# Substitutions in an antibody Fv modelled against a DUF2564 domain-containing protein

Target sequence: MTQSDSSRQSQNPISSAQNSVENVHRAVSHALSHPTSQTLDEAQNAINKAEKSVDQATMHSDSSAVQQLAQELTEEEARLQNNQ

Starting Fv sequence: VH: QVQLVQSGAEVKKPGSSVKVSCKASGYTPSRVFFEWVRQAPGQGLEWMGIIVLKYGDTDYNQRFKGRVTITADESTSTAYMELSSLRSEDTAVYYCARLSLPGRKGMRLWGQGTLVTVSS VL: DIVMTQTPLSLSVTPGQPASISCRSSQSLLDLNGINALHWYLQKPGQSPQLLIYEASNRYSGVPDRFSGSGSGTDFTLKISRVEAEDVGVYYCMQNEEEPLTFGQGTKLEIK

Predicted structure:
């Protein structure tokens, strides 16, 4: 049973990165529609979390899916910066 | 032009350790990873592990069971691979390779290789 | 670990003749986008590996069009339509779908 925690952590790191980048899209879209210090901070926090998640996915696999996530994250960062 | 330059060939005795360096010249900042791959004489390629240059996070091929340590120095754009408890089977050319994100799929920039010979 | 099996391990080819190298993986290399995480490298004598084909079928920049890749999932093929002297070396397939990244055993190509 103690080994089951390690087995649960064998989840797909790419799926985790996908979820994080999706959260960035939602948080950035929300901040641009309702710009407050809180929504902008939440968007930046989502970006920071997604960077770490994409790095973890890259160390596991640098396939096309991960390369696309890295590009999408870059585009979301630009969206936030260009529309402030 | 970007190049990876590795440290020179080494001759080591069994039981000792070796540390190979890999320096990227002409590099501009992006999200960068260094990988290490080795090739025993007349054999294929074997992936050893990876490091995120900026943050130092690592992941290793378990076949080396804690004998490999990969480190990096962001200020010099240099990665290091240390292999301990050397055996004759560790005689190989050790390559570093650089991966940048976002980047070209499957594309890696390779160092020239470092021959490590383990003999008594 | 994903095991990559190449056949043949050695080829001796008359110049101008075709060559074909097979690579089989122990599990599917299709990533979440449906793209094959399978790449072909050539290691010429005394050199580091160099990329030839990425994602099963795309030639890397500067690679002659006599090189082509095909296949999907677990079965992949590299073809050289007319072998030239400069093609001598060891060909490797490599997967980057999951760590550890793994390579086939290599196929040594020689000129008769």
């Amino acid at each position: 049973m103690t080994q089951s925690d390690s087995s649960r952590q064998s989840q797909n790191p790419i799926s985790s990165a996908q979820n994080s980048v999706e959260n960035v899209h939602r948080a950035v879209s929300h901040a641009l529609s309702h710009p407050t210090s809180q929504t902008l901070d939440e968007a930046q926090n989502a970006i920071n979390k997604a960077e770490k998640s994409v790095d973890q996915a890259t160390m596991h696999s640098d396939s096309s899916a991960v390369q696309q996530l890295a590009q999408e994250l870059t585009e979301e960062e630009a969206r936030l910066q260009n529309n402030q | 032009q970007v190049q990876l330059v590795q440290s020179g060939a080494e001759v080591k005795k069994p039981g000792s350790s070796v540390k190979v360096s890999c320096k990227a010249s002409g590099y501009t900042p992006s999200r960068v990873f260094f990988e290490w791959v080795r090739q025993a004489p007349g054999q294929g390629l074997e992936w050893m592990g990876i490091i995120v240059l900026k943050y130092g996070d690592t992941d290793y091929n378990q076949r080396f069971k804690g004998r490999v340590t990969i480190t990096a120095d962001e200020s010099t754009s240099t990665a290091y691979m240390e292999l301990s408890s050397l055996r004759s089977e560790d005689t190989a050319v050790y390559y570093c390779a650089r991966l940048s994100l976002p980047g070209r799929k499957g594309m890696r920039l390779w160092g020239q290789g470092t021959l490590v010979t383990v003999s008594s | 670990d994903i095991v990559m099996t190449q056949t043949p391990l050695s080829l001796s080819v008359t110049p101008g003749q075709p060559a074909s190298i097979s690579c089989r993986s122990s599990q599917s290399l299709l990533d979440l986008n449906g793209i094959n995480a399978l790449h072909w490298y050539l290691q010429k004598p005394g050199q580091s590996p160099q990329l030839l084909i990425y994602e099963a079928s795309n030639r890397y920049s500067g690679v002659p069009d006599r090189f082509s890749g095909s296949g999907s999932g677990t079965d992949f093929t590299l073809k050289i339509s007319r072998v030239e002297a400069e093609d001598v070396g060891v060909y490797y397939c490599m997967q980057n779908e999951e760590e550890p990244l793994t390579f086939g055993q290599g196929t040594k190509l020689e000129i008769k």

The target was a DUF2564 domain-containing protein from Bacillales, or possibly one domain of it. The site comprised two helical stretches and the short loop joining them, Ser61–Asp62–Ser63. In the starting model, the heavy chain met target Glu51, Asp55, Thr58 and Met59 before the loop and Ser64, Gln67 and Ala70 after it. The light chain hydrogen-bonded to the loop and its flanks, and both chains contacted target Asp62.

All structures and outcomes here reflect how a predictive model saw the interface; none came from an experiment. Residues were numbered sequentially along each chain. Each candidate was built on and compared with the baseline, the best design up to that point, and its substitutions were carried forward only where stated.

(1) In CDR-H3, heavy-chain Gly103 was changed to Asn and Lys105 to Ile. The glycine backbone had hydrogen-bonded to target Gln67, and the lysine had rested against target Ser64 and Gln67. Predicted affinity was higher, and this candidate became the baseline. Asn103 kept the backbone bond, Ile105 made no lasting contact, and heavy-chain Pro102 now met target Ala70. The CDR may have settled more favorably against the helix, although neither substitution was tested alone.

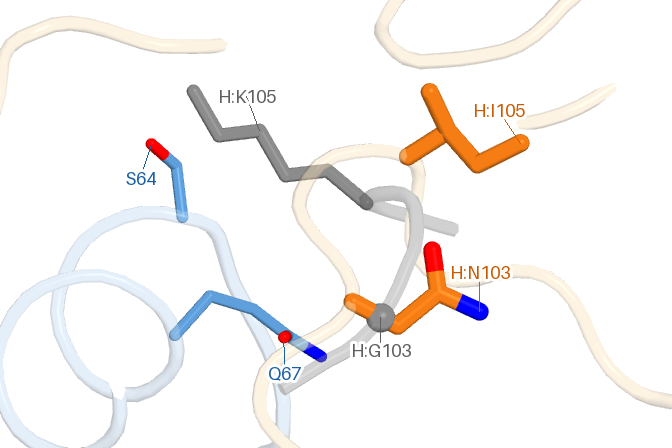
Heavy-chain Gly103 to Asn and Lys105 to Ile, with old side chains in gray, new ones in orange, and target Ser64 and Gln67 in blue. Dashes in these pictures mark polar contacts in a single prediction; some don't hold up in repeat predictions, and the text doesn't count them.

(2) This candidate combined heavy-chain Val52 to Asn and Pro102 to Met with light-chain Asp31 to Met. Val52 had touched target Asp55 and Met59, and Pro102 target Ala70 and Gln71. Asp31 had lain along target Ser63 to Ala65, hydrogen-bonding to the backbone of Ser64 and Ala65. Predicted affinity was far lower, and the Fv could not be placed reliably. Methionine cannot reproduce aspartate's bonds at the start of a helix, which offered one possible cause.

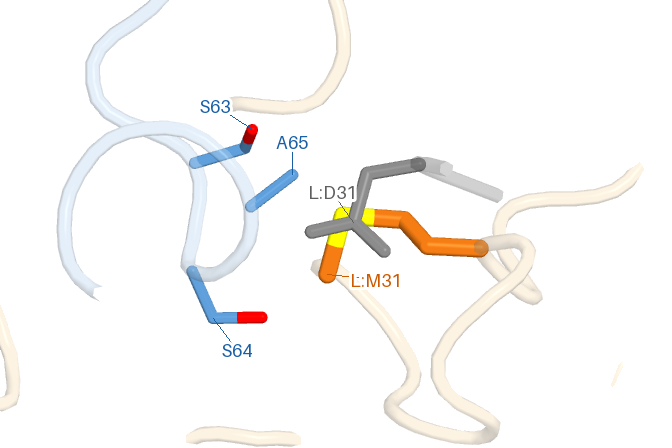
Light-chain Asp31 to Met beside target Ser63, Ser64 and Ala65.

(3) Heavy-chain Phe33 to Tyr and Leu101 to Val accompanied light-chain Glu97 to Leu. On the target, Phe33 had covered Asp55, Thr58 and Met59, Leu101 had contacted Thr58, Gln67 and Ala70, and Glu97 had hydrogen-bonded to Ser61 and Ser63. The candidate had lower predicted affinity and no dependable binding geometry. An added hydroxyl and a shorter aliphatic side chain may have disturbed the packing around target Thr58.

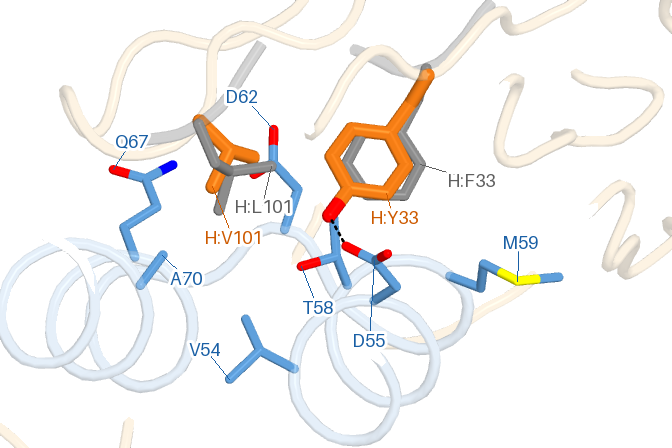
Heavy-chain Phe33 to Tyr and Leu101 to Val among target residues including Asp55, Thr58, Met59, Gln67 and Ala70.

(4) The substitutions were heavy-chain Tyr55 to His and light-chain Asn96 to Gln and Glu97 to Arg. Tyr55 had hydrogen-bonded to target Glu51 and leaned on Lys52. In CDR-L3, Asn96 had bonded to target Ser61 and to both backbone and side chain of Asp62, and Glu97 to target Ser61 and Ser63. A much lower affinity was predicted, with the arrangement of the complex left uncertain. Glutamine's extra methylene could have misaligned the bonds to the target loop, but its effect was not isolated.

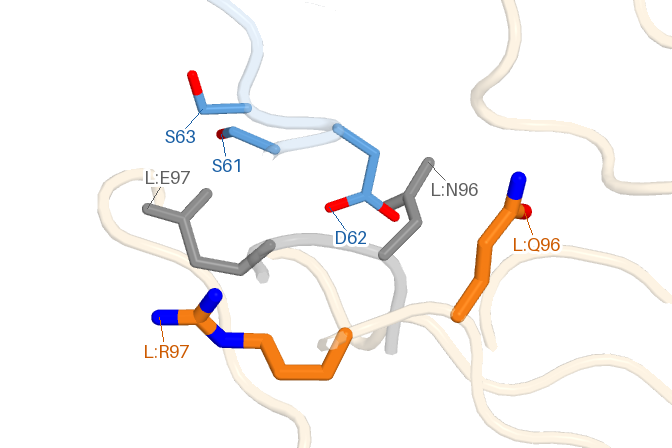
Light-chain Asn96 to Gln and Glu97 to Arg at target Ser61, Asp62 and Ser63.

(5) Heavy-chain Pro102, which had sat against target Ala70 and Gln71, was changed to Arg. This alone made predicted affinity far lower. The model was too uncertain to assign new contacts. Proline's compact ring plausibly both fitted the helix surface and restrained CDR-H3, roles that a long, flexible, charged residue would fill poorly.

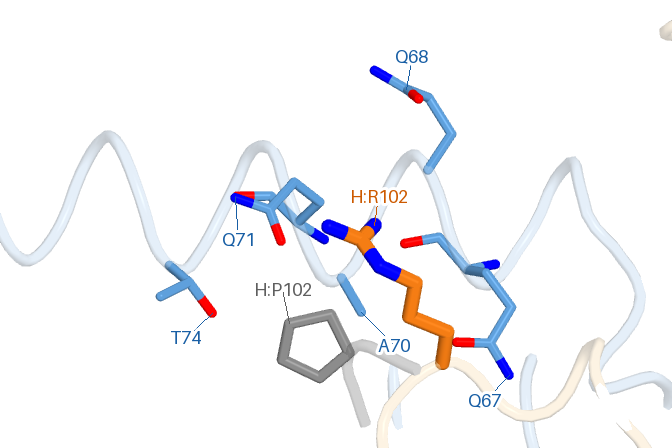
Heavy-chain Pro102 to Arg, superimposed on the baseline pose, near target Gln67, Gln68, Ala70, Gln71 and Thr74.

(6) Heavy-chain Phe33 to Tyr and Asn103 to Leu were joined by light-chain Asn96 to Gly. Phe33 had contacted target Asp55, Thr58 and Met59, the Asn103 backbone target Gln67, and Asn96 target Ser61 and Asp62. Predicted affinity came out far lower, and no trustworthy complex emerged. Glycine has no side-chain amide to offer target Asp62, a likely cost, though either heavy-chain substitution could have added to it.

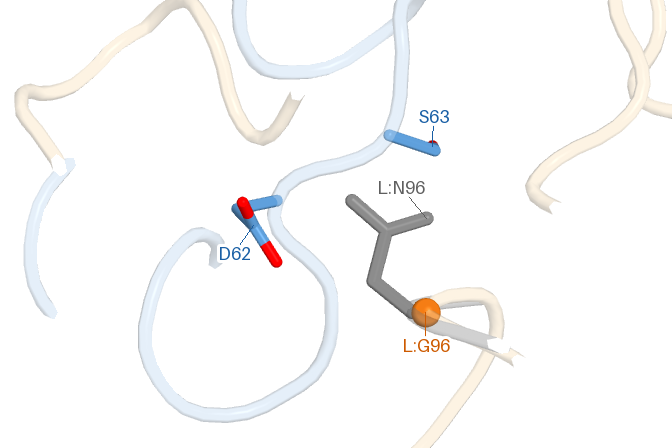
Light-chain Asn96 to Gly, superimposed on the baseline pose, with target Asp62 and Ser63.

(7) Light-chain Asp31 was changed to Val and Asn96 to Ser. The former had hydrogen-bonded to the backbone of target Ser64 and Ala65, the latter to target Ser61 and Asp62. The pair gave a much lower predicted affinity, without a well-defined pose. Valine's side chain cannot hydrogen-bond and serine has less reach than asparagine, so the hold on the loop and adjoining helix may have loosened at both points.

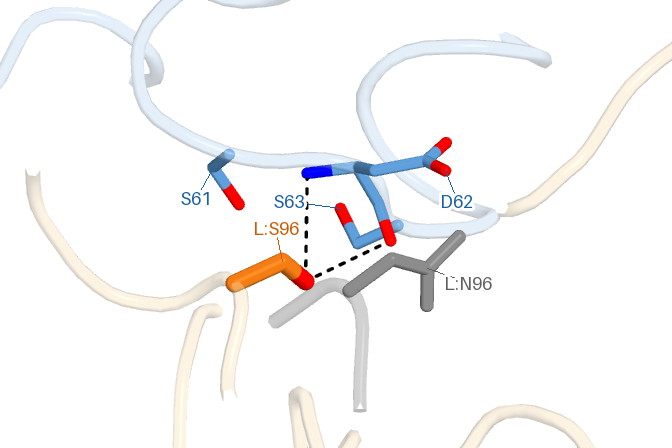
Light-chain Asn96 to Ser next to target Ser61, Asp62 and Ser63.

(8) This candidate carried heavy-chain Arg104 to Gly with light-chain Asp31 to Leu and Glu97 to Phe. Arg104 had only grazed target Gln67 and Gln68, whereas Asp31 had bonded to the target backbone at Ser64 and Ala65, and Glu97 to target Ser61 and Ser63. Predicted affinity was lower, and the Fv's position was unresolved. As in candidates 2 and 7, a nonpolar residue had displaced Asp31, suggesting, without proving, that its carboxylate mattered.

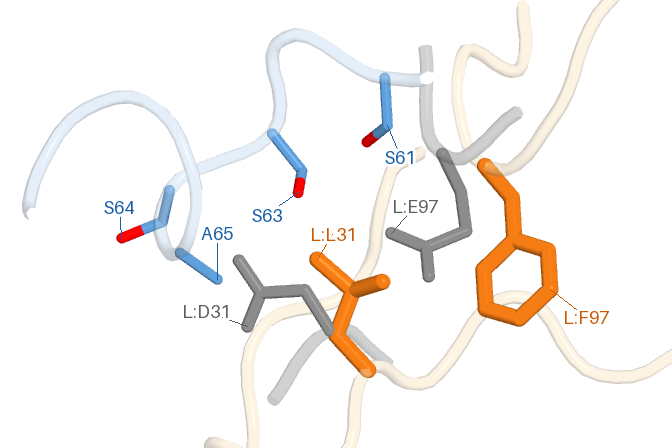
Light-chain Asp31 to Leu and Glu97 to Phe, overlaid on the baseline pose, with target Ser61, Ser63, Ser64 and Ala65.

(9) The sole substitution was light-chain Glu99 to Lys. The glutamate had lain against target His60, the two sharing a backbone hydrogen bond. Predicted affinity was far higher, and the candidate replaced the baseline. Lys99 preserved those contacts, touched target Met59, bonded to the backbone of Thr58 and formed a salt bridge with Asp62. Heavy-chain Phe33 lost contact with target Met59, and heavy-chain Glu35 came close to the like-charged Asp62. A positive charge probably suited this acidic neighborhood much better than another carboxylate.

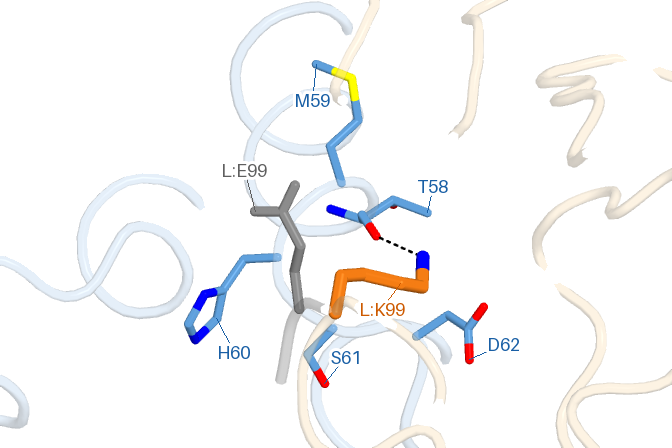
Light-chain Glu99 to Lys with target Thr58, Met59, His60, Ser61 and Asp62.

(10) Heavy-chain Thr58 to Asp was paired with heavy-chain Arg108 to Ser. The threonine had scarcely reached target Met59, while the arginine had formed a salt bridge with target Asp62. The result was a far lower predicted affinity. Asp58 remained marginal and Ser108 had no stable partner; heavy-chain Val52, Tyr55 and Asp57 also lost packing contacts. Removal of the salt bridge seemed the likeliest cause, perhaps compounded by extra negative charge near an acidic site.

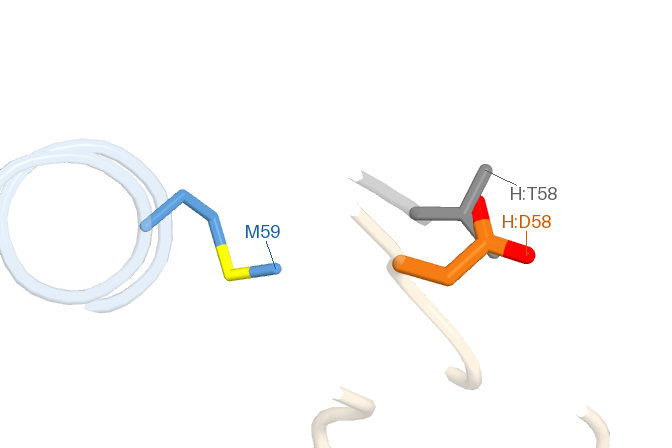
Heavy-chain Thr58 to Asp near target Met59.

(11) Heavy-chain Leu101 to Arg altered a residue nestled among target Thr58, Gln67 and Ala70. Affinity was predicted to be lower. Arg101 formed a salt bridge with target Asp55, bonded to the Glu51 backbone and touched Val54 and Ala70. Heavy-chain Arg31 switched from target Thr74 and Glu77 to Glu51 and Asp55, and heavy-chain Lys54 lost its bridge to Glu51. The new polar contacts apparently did not repay this rearrangement and the loss of leucine's fit.

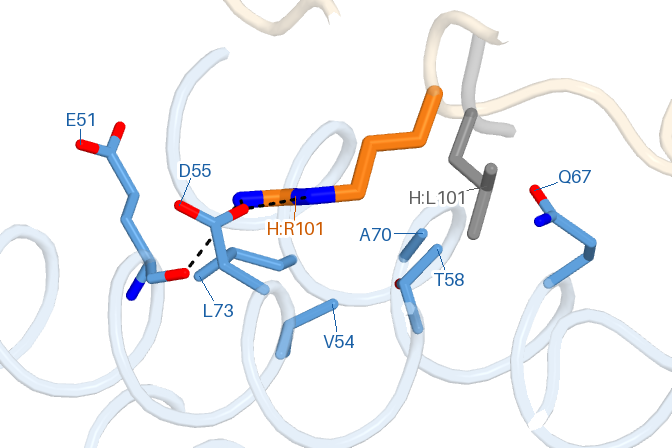
Heavy-chain Leu101 to Arg among target Glu51, Val54, Asp55, Thr58, Gln67, Ala70 and Leu73.

(12) The heavy chain received Phe33 to Thr, Asp57 to Phe and Asn103 to Gln. Phe33 had covered target Asp55 and Thr58, Asp57 had bonded to target Gln56 and touched Met59, and the Asn103 backbone had bonded to target Gln67. Predicted affinity was much lower. Phe57 spread over target Asp55, Gln56 and Met59, but Thr33 and Gln103 made only glancing contacts. Heavy-chain Leu101 also left target Ala70, and light-chain Lys99 left Met59. A ring at position 57 seemingly could not offset these losses.

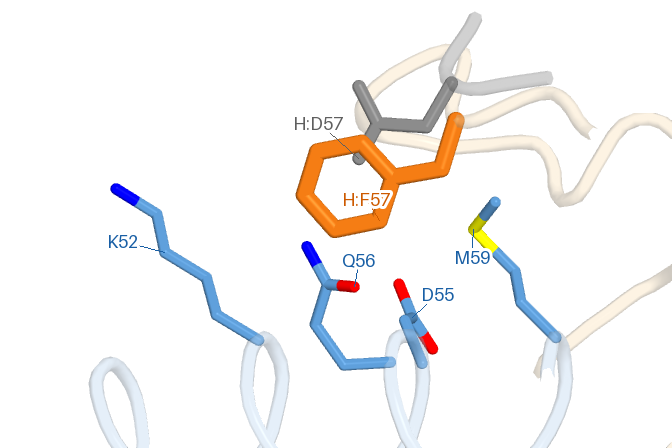
Heavy-chain Asp57 to Phe, with the baseline Fv overlaid on the new pose, beside target Lys52, Asp55, Gln56 and Met59.

(13) Light-chain Glu97 to Leu was examined alone. The glutamate had bonded to target Ser61 through its backbone and to Ser63 through its side chain. Predicted affinity was essentially unchanged. Leu97 kept the first bond and lost the second, implying that the carboxylate was dispensable. This pointed to the heavy-chain substitutions as the cost in candidate 3, albeit on a different baseline.

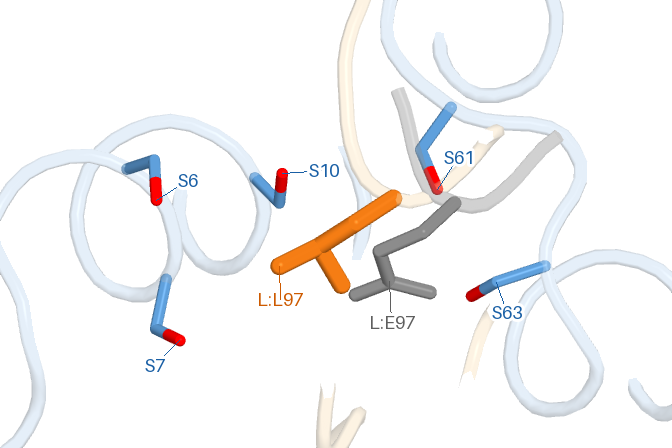
Light-chain Glu97 to Leu with target Ser6, Ser7, Ser10, Ser61 and Ser63.

(14) Heavy-chain Phe33 to Leu and Asp59 to Gln were combined with light-chain Asn33 to Gln. Phe33 had contacted target Asp55 and Thr58, and Asp59 target Met59; Asn33 had touched target Ala65 and bonded to Gln68. Lower predicted affinity followed. Heavy-chain Leu33 retained only target Thr58, Gln59 stayed on target Met59, and light-chain Gln33 moved its bond to target Ser64. Heavy-chain Arg31 again left target Thr74 and Glu77. Reduced packing and redirected polar contacts could each have contributed.

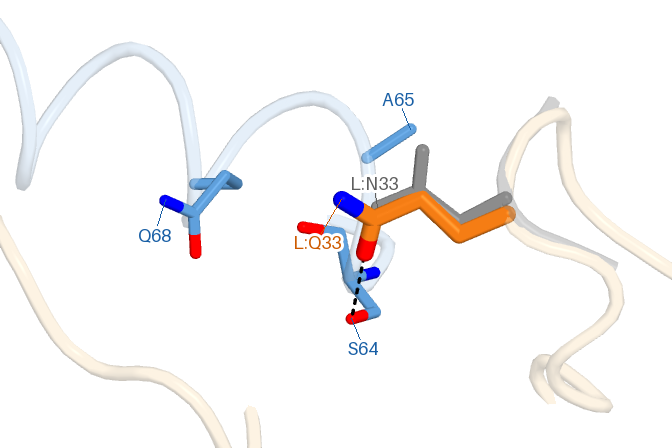
Light-chain Asn33 to Gln beside target Ser64, Ala65 and Gln68.

(15) Heavy-chain Arg104, whose backbone hydrogen-bonded to target Gln67 in this baseline, was changed to Tyr. Predicted affinity stayed about level. Tyr104 merely brushed Gln67, and heavy-chain Tyr55 lost its packing against target Glu51. Neither side chain at position 104 appeared to contribute much.

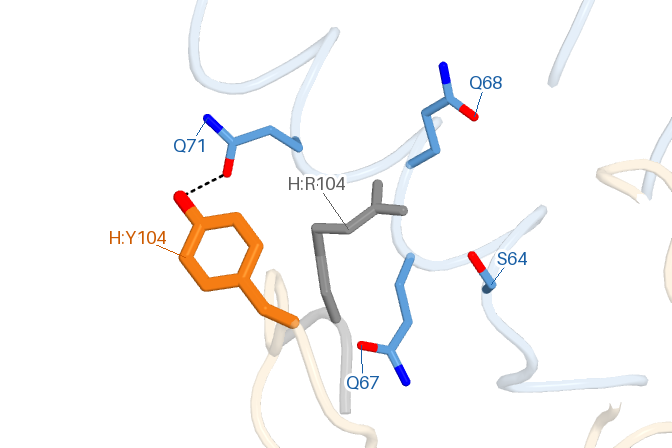
Heavy-chain Arg104 to Tyr near target Ser64, Gln67, Gln68 and Gln71.

(16) Heavy-chain Val32 to Ser and Lys54 to Leu came with light-chain Ile35 to Thr. Val32 had lacked a regular target contact, Lys54 had formed a salt bridge with target Glu51, and Ile35 had rested on target Ser64. The prediction was of lower affinity. Thr35 still met Ser64, but neither Ser32 nor Leu54 engaged the target. Heavy-chain Tyr55 lost target Glu51, and heavy-chain Arg31 exchanged its bond to target Thr74 for a bridge to Asp55. These shifts, or an indirect effect of Ser32 on CDR-H1, may have been responsible; the contacts did not settle which.

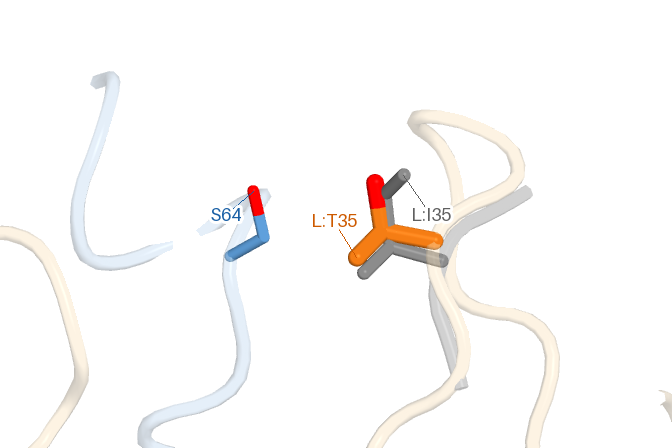
Light-chain Ile35 to Thr against target Ser64.

(17) Heavy-chain Arg104 to Ser again varied a residue that had reached target Gln67 through its backbone. No appreciable change in predicted affinity resulted. Ser104 maintained that bond. With both a small polar residue and a large aromatic one tolerated, this position seemed to ask little of its side chain.

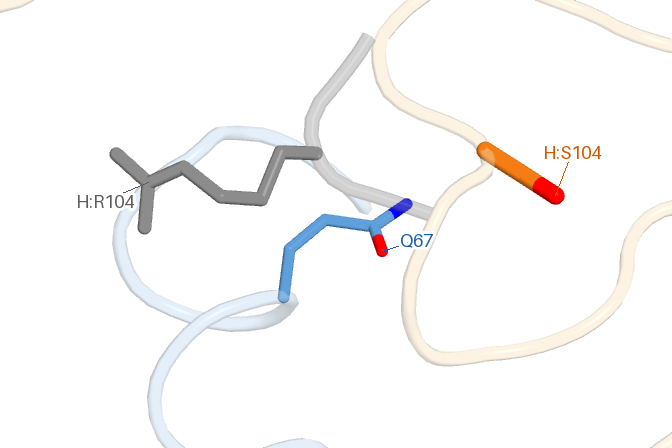
Heavy-chain Arg104 to Ser beside target Gln67, with the baseline Fv overlaid on the new pose.

(18) Heavy-chain Val52 to Ser and Arg104 to Thr were made together with light-chain Glu97 to Leu. Val52 had touched target Asp55 and Met59, the Arg104 backbone had bonded to target Gln67, and Glu97 to target Ser61 and Ser63. Predicted affinity was higher, and all three substitutions were retained. Ser52 hydrogen-bonded to target Asp55, Thr104 skimmed Gln67, and Leu97 kept the backbone bond to Ser61. Heavy-chain Arg31 gained target Glu51 and Ala70, heavy-chain Phe33 regained target Met59, and heavy-chain Lys54 and Tyr55 released Glu51. Because single substitutions at the other two positions had been neutral, a hydroxyl facing Asp55 was a plausible explanation, though Ser52 was never tested alone.

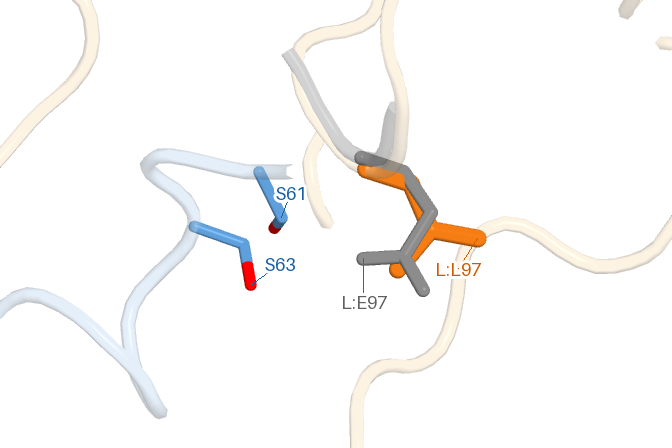
Light-chain Glu97 to Leu beside target Ser61 and Ser63.

Candidate 18 ranked highest overall, with far higher predicted affinity than the starting Fv and a confidently modelled interface. It carried heavy-chain Val52 to Ser, Gly103 to Asn, Arg104 to Thr and Lys105 to Ile, and light-chain Glu97 to Leu and Glu99 to Lys.

Final Fv sequence: VH: QVQLVQSGAEVKKPGSSVKVSCKASGYTPSRVFFEWVRQAPGQGLEWMGIISLKYGDTDYNQRFKGRVTITADESTSTAYMELSSLRSEDTAVYYCARLSLPNTIGMRLWGQGTLVTVSS VL: DIVMTQTPLSLSVTPGQPASISCRSSQSLLDLNGINALHWYLQKPGQSPQLLIYEASNRYSGVPDRFSGSGSGTDFTLKISRVEAEDVGVYYCMQNLEKPLTFGQGTKLEIK

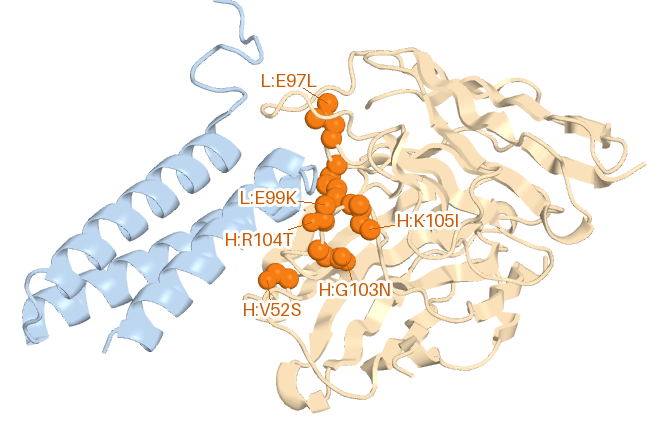
The whole final complex, with the target in pale blue, the Fv in pale orange, and side chains differing from the start as orange spheres.

The predictions favored a binder that surrounded target Asp62 with positive charge and hydrogen bonds. Light-chain Lys99 was the clearest case, alongside heavy-chain Arg108 and the short amide of light-chain Asn96, while light-chain Asp31 capped the start of the following helix. Against the helices, the preferred heavy-chain residues were aromatic Phe33, aliphatic Leu101 and rigid Pro102, with a small hydroxyl at position 52 facing target Asp55 and Arg31 bridging target Glu51 and Glu77. Heavy-chain 104 and light-chain 97 tolerated varied side chains.

The predictions disfavored glutamate at light-chain 99 and arginine at heavy-chain 101 or 102, so positive charge was useful only where it fitted. On the weaker evidence of combined substitutions, they also disfavored nonpolar residues at light-chain 31 and replacement of light-chain Asn96, heavy-chain Phe33 or heavy-chain Arg108.